The target is a transcription regulator PadR N-terminal domain-containing protein.

Target sequence: MCYRKNSYQGCYPGRAFIETLILWIIHKRPLHGYEIRKNIEHALKGNYVPKPGAVYTILRRMEQKGLLISEWKKEKMGKKDRRVYNITEKGRSLLKVRLKIMKERMELLEQMVSYYDSTLKGSS

Starting nanobody, numbered sequentially along the chain rather than by an antibody scheme: QLQLVESGGGLVQAGGSMRLSCAASGSVAGKYYGWHRQAPGKQRELVAAILPRGIVYDDSVKGRFTISRDNTKNTVYLQMNSLKVEDTAVYYCARLDDDTLAYDYWGQGTQVTVSS

In silico complex, binder last:
């Protein structure tokens, strides 16, 4: 989505995609903010990753919406205290709905790719 | 501005049935609608969602509740069968925004009370 009513974002992945990615990552286990950022970078293979500050801004908004909950975790042996994020029931429910929507959208994309493979790919 | 108005709640005995309606001031066709509920002292939780081609149910209501819509009346329904005391809650209709995929539109809710 490169242009929508609120603001023009270029070809930046939409907020909904990044939020869903974060919910998916945290659904597997609670993580520190830096671990979440690392998992986003890994999942996107470095192709398009929000700046570190943007990730923390997104996490804060998601917590304000009740999708995540965080707590300070006291670190030991000279490490800094870090905020650990966990998914809430509201977040888990939203993830389930959004992944089902993505599944429906992927089915359309598969039809289009099949058309390319069957109709267009062998043409010159 | 989209407005959602729930109706159909009330008192029902356990094992009974009830149908909730959500009248929307705009189209329901091809949109993401859902029913959520909030029991006393609990967080609001998803009950069922209806998508353009699919449906999602919370496990606690699967096989007992059915979500549907009538595009000509711009109305979303929740048919609740085999009701349990645990189903007692305020039920809210909500719409997920097409772009943000967040619940930006909520009704005021309708009370469902299941007596033993």
């Amino acid at each position: 989505m490169c242009y929508r009513k609120n603001s023009y974002q270029g070809c930046y992945p939409g907020r909904a995609f990044i939020e869903t990615l974060i919910l998916w990552i945290i659904h597997k286990r609670p993580l520190h903010g830096y671990e979440i950022r690392k998992n986003i970078e890994h999942a996107l293979k470095g192709n398009y990753v929000p700046k570190p500050g943007a990730v923390y801004t997104i996490l804060r908004r998601m917590e304000q919406k009740g999708l995540l909950i965080s707590e300070w975790k006291k670190e030991k042996m000279g490490k800094k205290d870090r905020r650990v994020y966990n998914i809430t029931e509201k977040g888990r429910s939203l993830l389930k709905v959004r992944l089902k929507i993505m599944k429906e959208r992927m089915e359309l994309l598969e039809q289009m790719v099949s058309y390319y493979d069957s109709t267009l790919k062998g043409s010159s | 501005q989209l407005q959602l108005v729930e109706s159909g709640g009330g008192l029902v005995q356990a094992g009974g049935s009830m149908r909730l309606s959500c009248a929307a001031s705009g189209s329901v066709a091809g949109k993401y609608y859902g029913w959520h509920r909030q029991a006393p002292g609990k967080q609001r939780e998803l009950v069922a969602a209806i998508l353009p081609r699919g449906i999602v149910y919370d496990d606690s209501v699967k096989g007992r509740f059915t979500i549907s819509r009538d595009n000509t009346k711009n109305t979303v329904y929740l048919q609740m069968n085999s009701l349990k005391v645990e189903d007692t809650a305020v039920y809210y209709c909500a719409r997920l925004d097409d772009d943000t995929l967040a619940y930006d539109y909520w009704g005021q809710g309708t009370q469902v009370t299941v007596s033993s």

Nothing here is measured in a laboratory: every structure and every effect on binding is a computed prediction.

## Tyrosine at position 51

The starting nanobody is the first template, the design against which a variant is compared. Its Leu51, in CDR2, rests against the target's Lys100, Ile101 and Glu104. Is tyrosine in place of Leu51 likely to strengthen binding?

No, it is predicted to weaken binding greatly. The variant cannot be placed reliably on the target, so its contacts are unknown. A large ring with a polar tip may fit poorly where leucine sits.

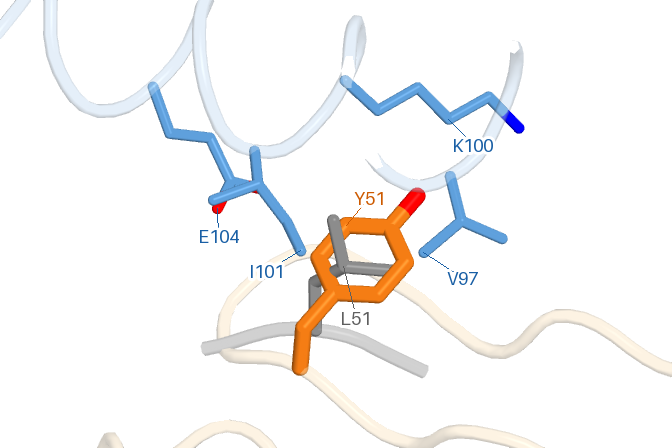
Tyrosine (orange) in place of the binder's Leu51 (gray), with target residues Val97, Lys100, Ile101 and Glu104 (blue). Each close-up shows one of several predicted models, with close polar atoms joined by dashes; a bond that most other predictions lack is treated as absent in the text.

## Proline at position 32

In the binder's CDR1, Tyr32 lies against the target's Ile101 and hydrogen-bonds to its Arg105. Is proline in place of Tyr32 likely to hurt the interaction?

Yes, the predicted interaction suffers. No dependable bound structure emerges, but proline has neither the aromatic ring nor the hydroxyl of tyrosine, and it may also distort the loop.

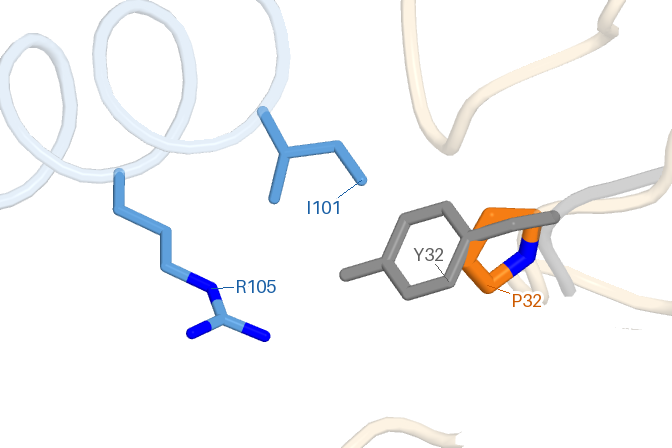
Proline in place of the binder's Tyr32, with the target's Ile101 and Arg105.

## Phenylalanine at position 101

The binder's Leu101, in CDR3, nestles against target residues Ala16 and Arg98, and its backbone hydrogen-bonds to that arginine. Does a variant with phenylalanine in place of Leu101 at least match the template?

No, its predicted binding falls short. How it would sit on the target is uncertain, though a rigid, flat ring may need more room than this spot offers.

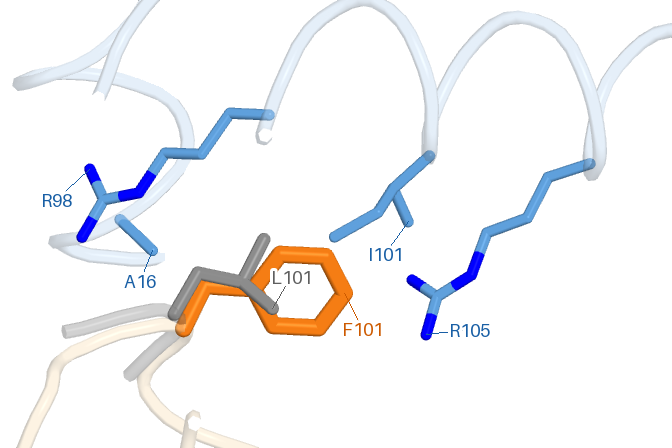
Phenylalanine in place of the binder's Leu101, with the target's Ala16, Arg98, Ile101 and Arg105.

## Asparagine at position 51

Back in CDR2, the binder's Leu51 presents a nonpolar surface to the target's Lys100, Ile101 and Glu104. Is binding gained or reduced with asparagine in place of Leu51?

Predicted binding is sharply reduced, and there are no trustworthy contacts to inspect. Asparagine is close to leucine in size but polar, which suggests that hydrophobic character matters here. Even lysine and glutamate have hydrocarbon stems for a leucine to lean on.

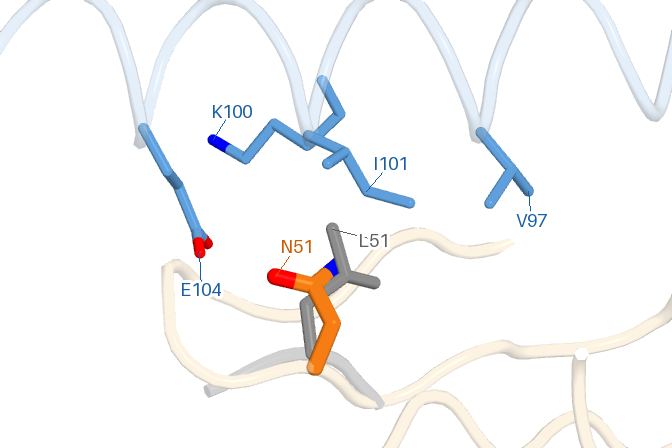
Asparagine in place of the binder's Leu51, overlaid on the template's pose, with the target's Val97, Lys100, Ile101 and Glu104.

## Asparagine at position 32

Tyr32 of the binder's CDR1 touches the target's Ile101 while hydrogen-bonding to its Arg105. What does asparagine in place of Tyr32 do to affinity?

Computed affinity decreases. The bound arrangement is unresolved, but asparagine, though able to form hydrogen bonds, is much shorter than tyrosine. Like proline, it probably cannot serve both target residues at once.

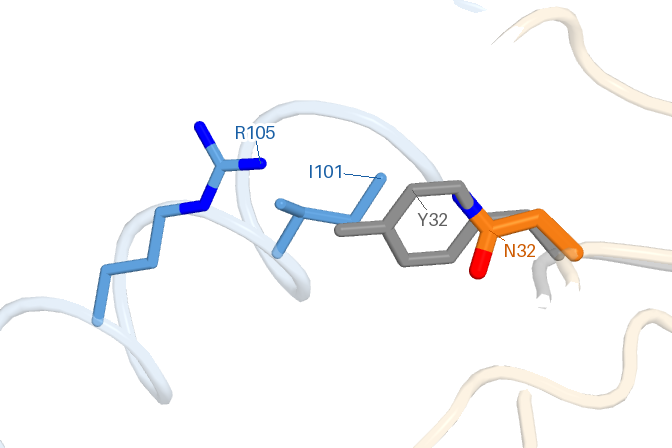
Asparagine in place of the binder's Tyr32, with the target's Ile101 and Arg105.

## Isoleucine at position 96

The binder's Leu96, in CDR3, only grazes the target's Leu94, Val97 and Ile101. Would isoleucine in place of Leu96 compromise the binder's hold?

Yes, the hold is expected to loosen. Without a reliable model of the complex, contacts cannot explain why. The two residues are isomers, so shape may be the issue: isoleucine branches closer to the backbone.

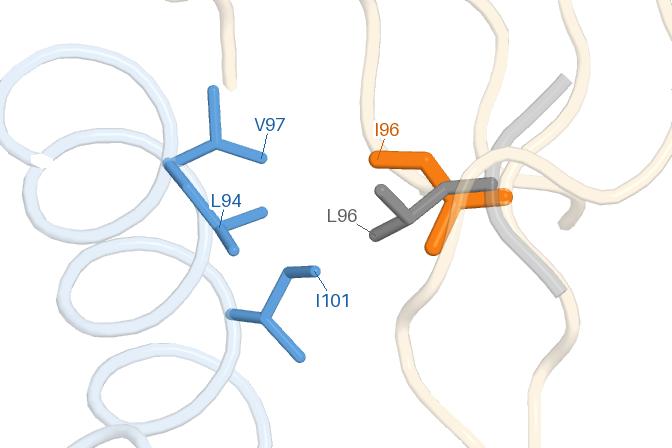
Isoleucine in place of the binder's Leu96, with the target's Leu94, Val97 and Ile101.

## Alanine at position 56

Val56, in the binder's CDR2, leans on Lys96 and Lys100, about one turn apart on a target helix. Is alanine in place of Val56 likely to strengthen binding?

No, binding is predicted to be far weaker. The variant's position on the target is uncertain, but alanine's lone methyl group is probably too small to span the two lysines.

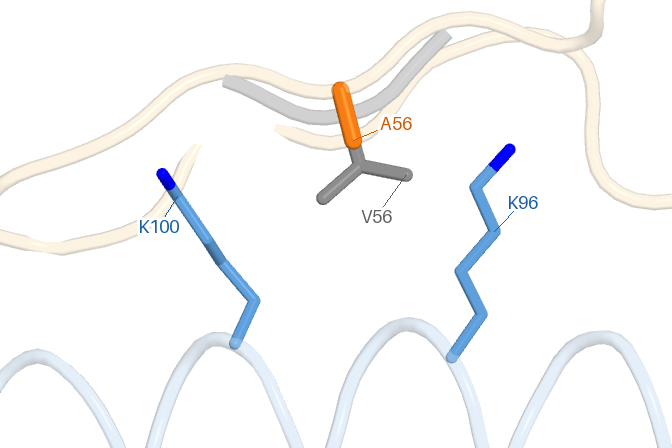
Alanine in place of the binder's Val56, overlaid on the template's pose, with the target's Lys96 and Lys100.

## Isoleucine at position 53

The binder's Arg53, in CDR2, forms a salt bridge with the target's Glu107. It also lies against the target's Glu104, with hydrogen bonds involving the backbone of each residue. Is isoleucine in place of Arg53 likely to hurt the interaction?

Yes, the predicted damage is severe. No credible binding geometry is available, but a branched hydrocarbon cannot form a salt bridge and is presumably a poor partner for two glutamates.

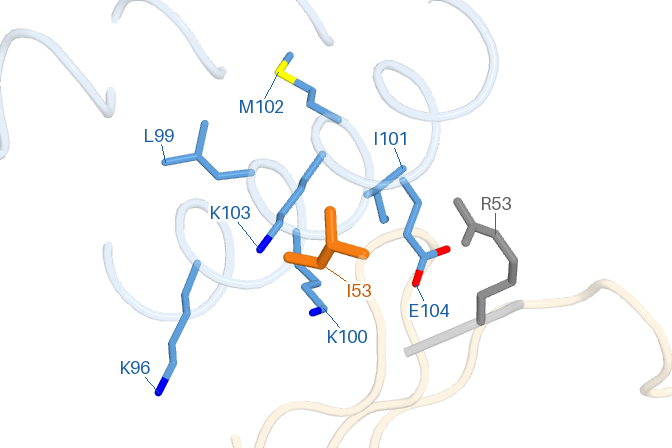
Isoleucine in place of the binder's Arg53, overlaid on the template's pose, with target residues including Lys100, Lys103 and Glu104.

## Serine at position 54

Gly54, in the binder's CDR2, meets the target only through a backbone hydrogen bond to Glu104. Is a variant with serine in place of Gly54 at least as good as the template?

Yes, and it surpasses the template in predicted binding. Serine keeps the backbone bond, adds a hydrogen bond from its hydroxyl to the same glutamate, and touches the target's Lys100. The gain probably comes from adding these contacts without displacing others. This variant becomes the template.

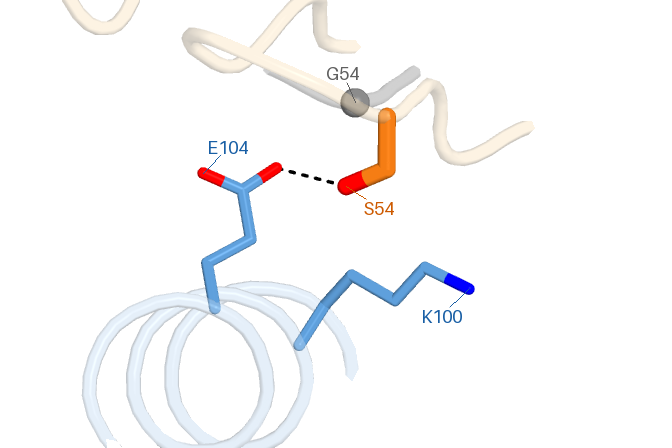
Serine in place of the binder's Gly54, with the target's Lys100 and Glu104.

## Tyrosine at position 54

The binder's Ser54 now touches the target's Lys100 and holds its Glu104 through both backbone and side chain. Is binding gained or reduced with tyrosine in place of Ser54?

Neither; predicted binding is about the same. Tyrosine keeps the backbone bond, lies along the target's Lys100, Lys103 and Glu104, and hydrogen-bonds to its Glu107. The binder's Leu101 also reaches the target's Ile101. However, the target's Glu104 loses both the serine's side-chain bond and its contact with the binder's Leu51. Gains and losses may cancel, and the template keeps Ser54.

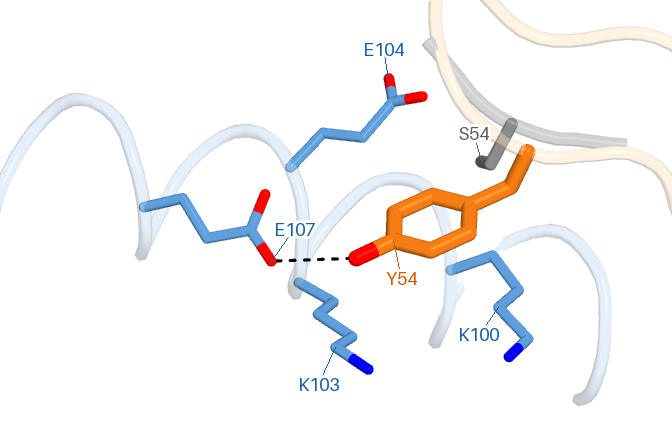
Tyrosine in place of the binder's Ser54, with the target's Lys100, Lys103, Glu104 and Glu107.

## Aspartate at position 102

Ala102, in the binder's CDR3, makes only glancing contact with the target's Arg98. How does aspartate in place of Ala102 affect affinity?

Predicted affinity increases. Aspartate forms salt bridges with the target's Lys65 and Arg98, which apparently outweigh any repulsion from its nearby Glu19. Asp102 joins Ser54 in the template.

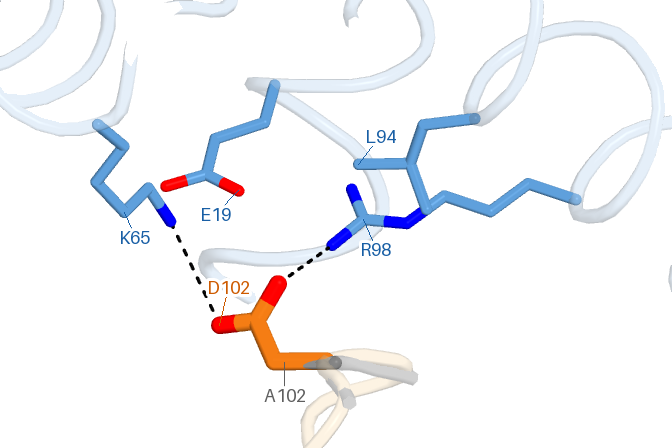
Aspartate in place of the binder's Ala102, with the target's Glu19, Lys65, Leu94 and Arg98.

## Arginine at position 102

The binder's Asp102 sits among mixed charges, paired with the target's Lys65 and Arg98 and close to its Glu19. Would arginine in place of Asp102 compromise the binder's hold?

Yes, the modelled hold is much weaker. Arginine forms a salt bridge with the target's Glu19 and rests against its Lys65, but brings a positive charge near that lysine and the target's Arg15 and Arg98. Taken with the aspartate result, this suggests that positive charge dominates this part of the target.

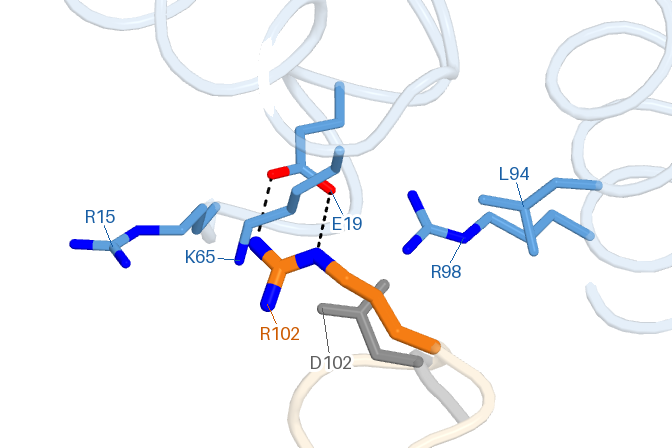
Arginine in place of the binder's Asp102, with the target's Arg15, Glu19, Lys65, Leu94 and Arg98.

## Isoleucine at position 103

Tyr103, in the binder's CDR3, just brushes the target's Leu94 and Val97. Is isoleucine in place of Tyr103 likely to strengthen binding?

No, a large loss of binding is predicted, and the complex is too uncertain to reveal contacts. Being hydrophobic does not seem to be enough here; the position may need the reach and breadth of an aromatic ring.

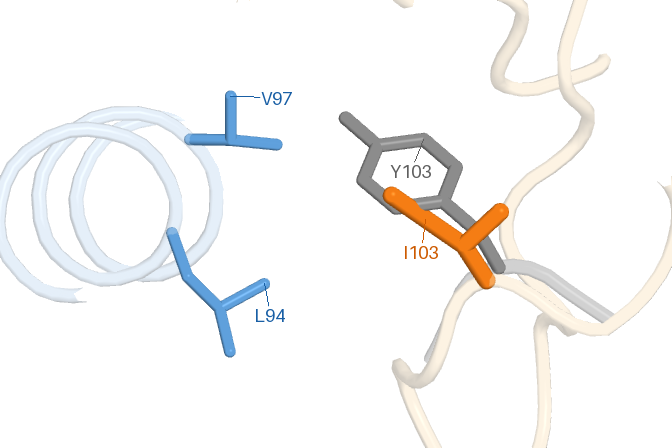
Isoleucine in place of the binder's Tyr103, with the target's Leu94 and Val97.

## Phenylalanine at position 96

Leu96 of the binder's CDR3 lightly touches a hydrophobic patch formed by the target's Leu94, Val97 and Ile101. Is phenylalanine in place of Leu96 likely to hurt the interaction?

Yes, it is expected to hurt a great deal. The ring does settle against all three residues, and the binder's Leu101 gains contact with the target's Ile101. Yet the binder's Tyr32 loses its hydrogen bond to the target's Arg105. The extra bulk may disturb the surrounding loops at a cost that closer packing cannot repay.

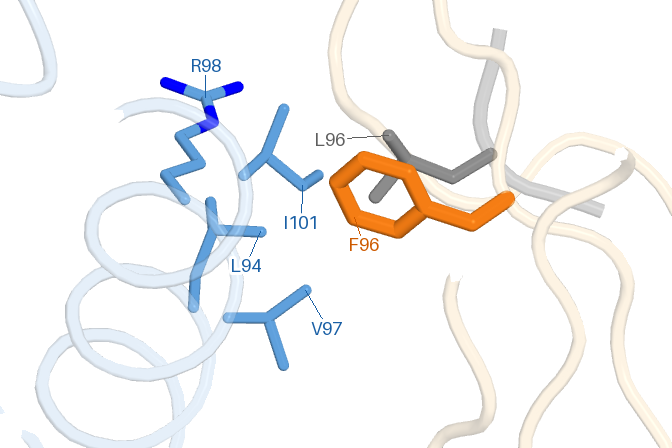
Phenylalanine in place of the binder's Leu96, with the target's Leu94, Val97, Arg98 and Ile101.

## Proline at position 53

In CDR2, the binder's Arg53 hydrogen-bonds to the target's Glu104 and pairs with its Glu107. Does a variant with proline in place of Arg53 measure up to the template?

No, it falls short in predicted binding. Proline still touches the target's Glu104, but the hydrogen bonds and salt bridge are gone, as is the backbone bond from the binder's Ser54. The binder's Leu51 trades contact with the target's Glu104 for Val97, and framework residue Leu46 leaves the target's Ser93. The lost polar bonds are the likeliest cause.

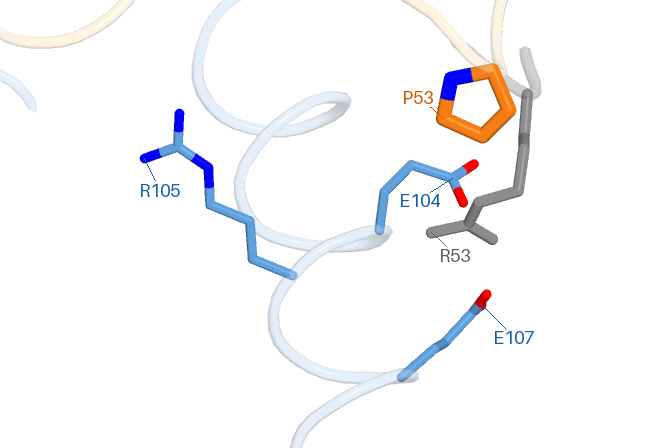
Proline in place of the binder's Arg53, with the target's Glu104, Arg105 and Glu107.

## Asparagine at position 53

The long, charged side chain of the binder's Arg53 engages both Glu104 and Glu107 on the target. Is binding gained or reduced with asparagine in place of Arg53?

Computed binding is reduced. This position retains only its backbone hydrogen bond to the target's Glu104. Isoleucine, proline and asparagine all lack arginine's length and positive charge, which are probably what suit this acidic patch.

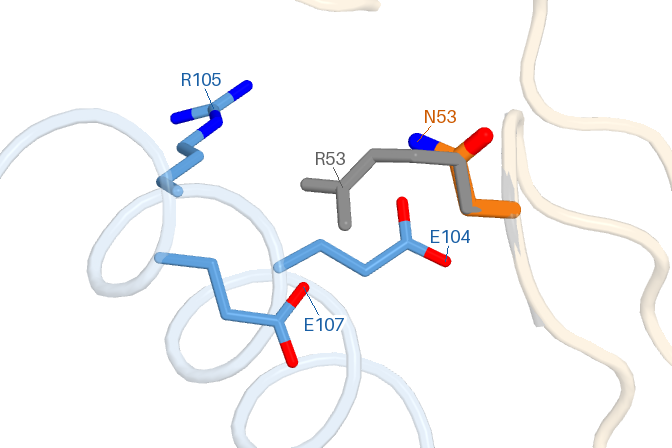
Asparagine in place of the binder's Arg53, with the target's Glu104, Arg105 and Glu107.

## Tryptophan at position 96

In CDR3, the binder's Leu96 skims the target's Leu94, Val97 and Ile101. What is the effect on affinity of tryptophan in place of Leu96?

Predicted affinity drops steeply. Tryptophan presses against those three residues and the target's Arg98, and the binder's Asp98 gains a salt bridge to the target's Arg105. Meanwhile the binder's Asp102, though no longer near the target's Glu19, loses its salt bridge to Arg98. As with phenylalanine, bulk here seems to upset useful contacts elsewhere.

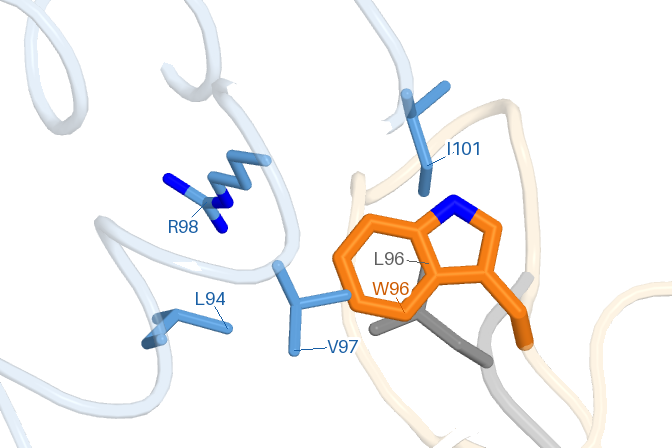
Tryptophan in place of the binder's Leu96, with the target's Leu94, Val97, Arg98 and Ile101.

## Tryptophan at position 103

The binder's Tyr103, also in CDR3, makes only faint contact with the target's Leu94 and Val97. Would tryptophan in place of Tyr103 compromise the binder's hold?

That is unlikely; the hold is predicted to tighten. Tryptophan sits against the target's Val97, with no contacts lost elsewhere. Its larger ring system probably reaches a surface that tyrosine only skims, which also fits the poor result with the shorter isoleucine. Trp103 is carried into the template.

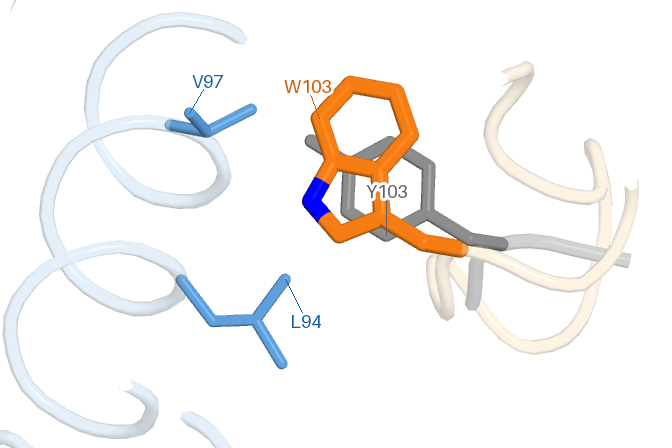
Tryptophan in place of the binder's Tyr103, with the target's Leu94 and Val97.

## Asparagine at position 51 in the current template

With Ser54, Asp102 and Trp103 present, the binder's Leu51 still rests on the target's Lys100, Ile101 and Glu104. Is asparagine in place of Leu51 likely to strengthen binding in this setting?

No, it is predicted to weaken binding, though less drastically than in the starting nanobody. Of the three target residues, asparagine touches only Ile101. The binder's Val56 gains contact with the target's Val97, but the binder's Arg53 loses its hydrogen bond to the backbone of the target's Glu104. Lost nonpolar packing is again the likely cause, perhaps cushioned by the three substitutions together. Leu51 stays.

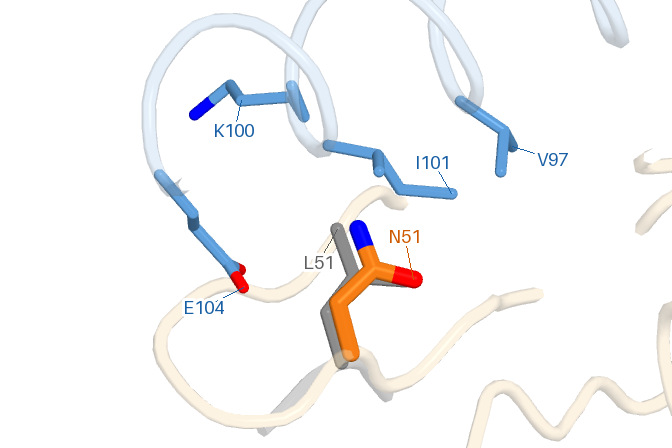
Asparagine in place of the binder's Leu51, with the target's Val97, Lys100, Ile101 and Glu104.

## What the predictions favor

The best design overall has serine in place of Gly54, aspartate in place of Ala102 and tryptophan in place of Tyr103. Its predicted binding is far better than that of the starting nanobody, although confidence in the modelled interface is only moderate.

Final sequence: QLQLVESGGGLVQAGGSMRLSCAASGSVAGKYYGWHRQAPGKQRELVAAILPRSIVYDDSVKGRFTISRDNTKNTVYLQMNSLKVEDTAVYYCARLDDDTLDWDYWGQGTQVTVSS

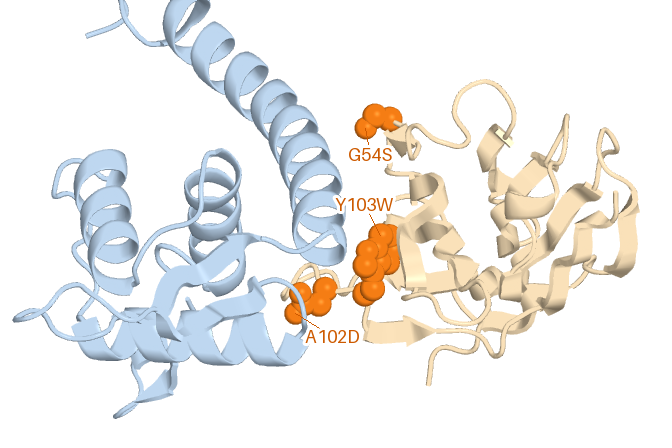
The whole final complex, with the target in pale blue, the binder in pale orange and the side chains that differ from the start as orange spheres.

The modelled interface rests mainly on CDR2 and CDR3, which meet the target's helical stretch from Lys96 to Glu107 along with its Ala16 and Lys65. In CDR2, the predictions favor aliphatic Leu51 and Val56 against the target's Ile101 and lysine stems, and a long, positive Arg53 facing its Glu104 and Glu107. Binder position 54 benefits from a hydrogen-bonding side chain, with serine and tyrosine about equal. In CDR1, Tyr32 is preferred, probably for combining a ring with a hydrogen bond.

In CDR3, the predictions favor leucine at 101, a negative charge at 102 facing the target's Lys65 and Arg98, and a large aromatic at 103 against the target's Val97. Binder position 96 does best with leucine, despite its light contact.

On the binder, they argue against a positive charge at 102, smaller side chains at 32, 56 or 103, uncharged residues at 53, polar ones at 51, and aromatic rings at 51, 96 or 101. Added bulk appears to pay only where it leaves the surrounding hydrogen bonds and salt bridges intact.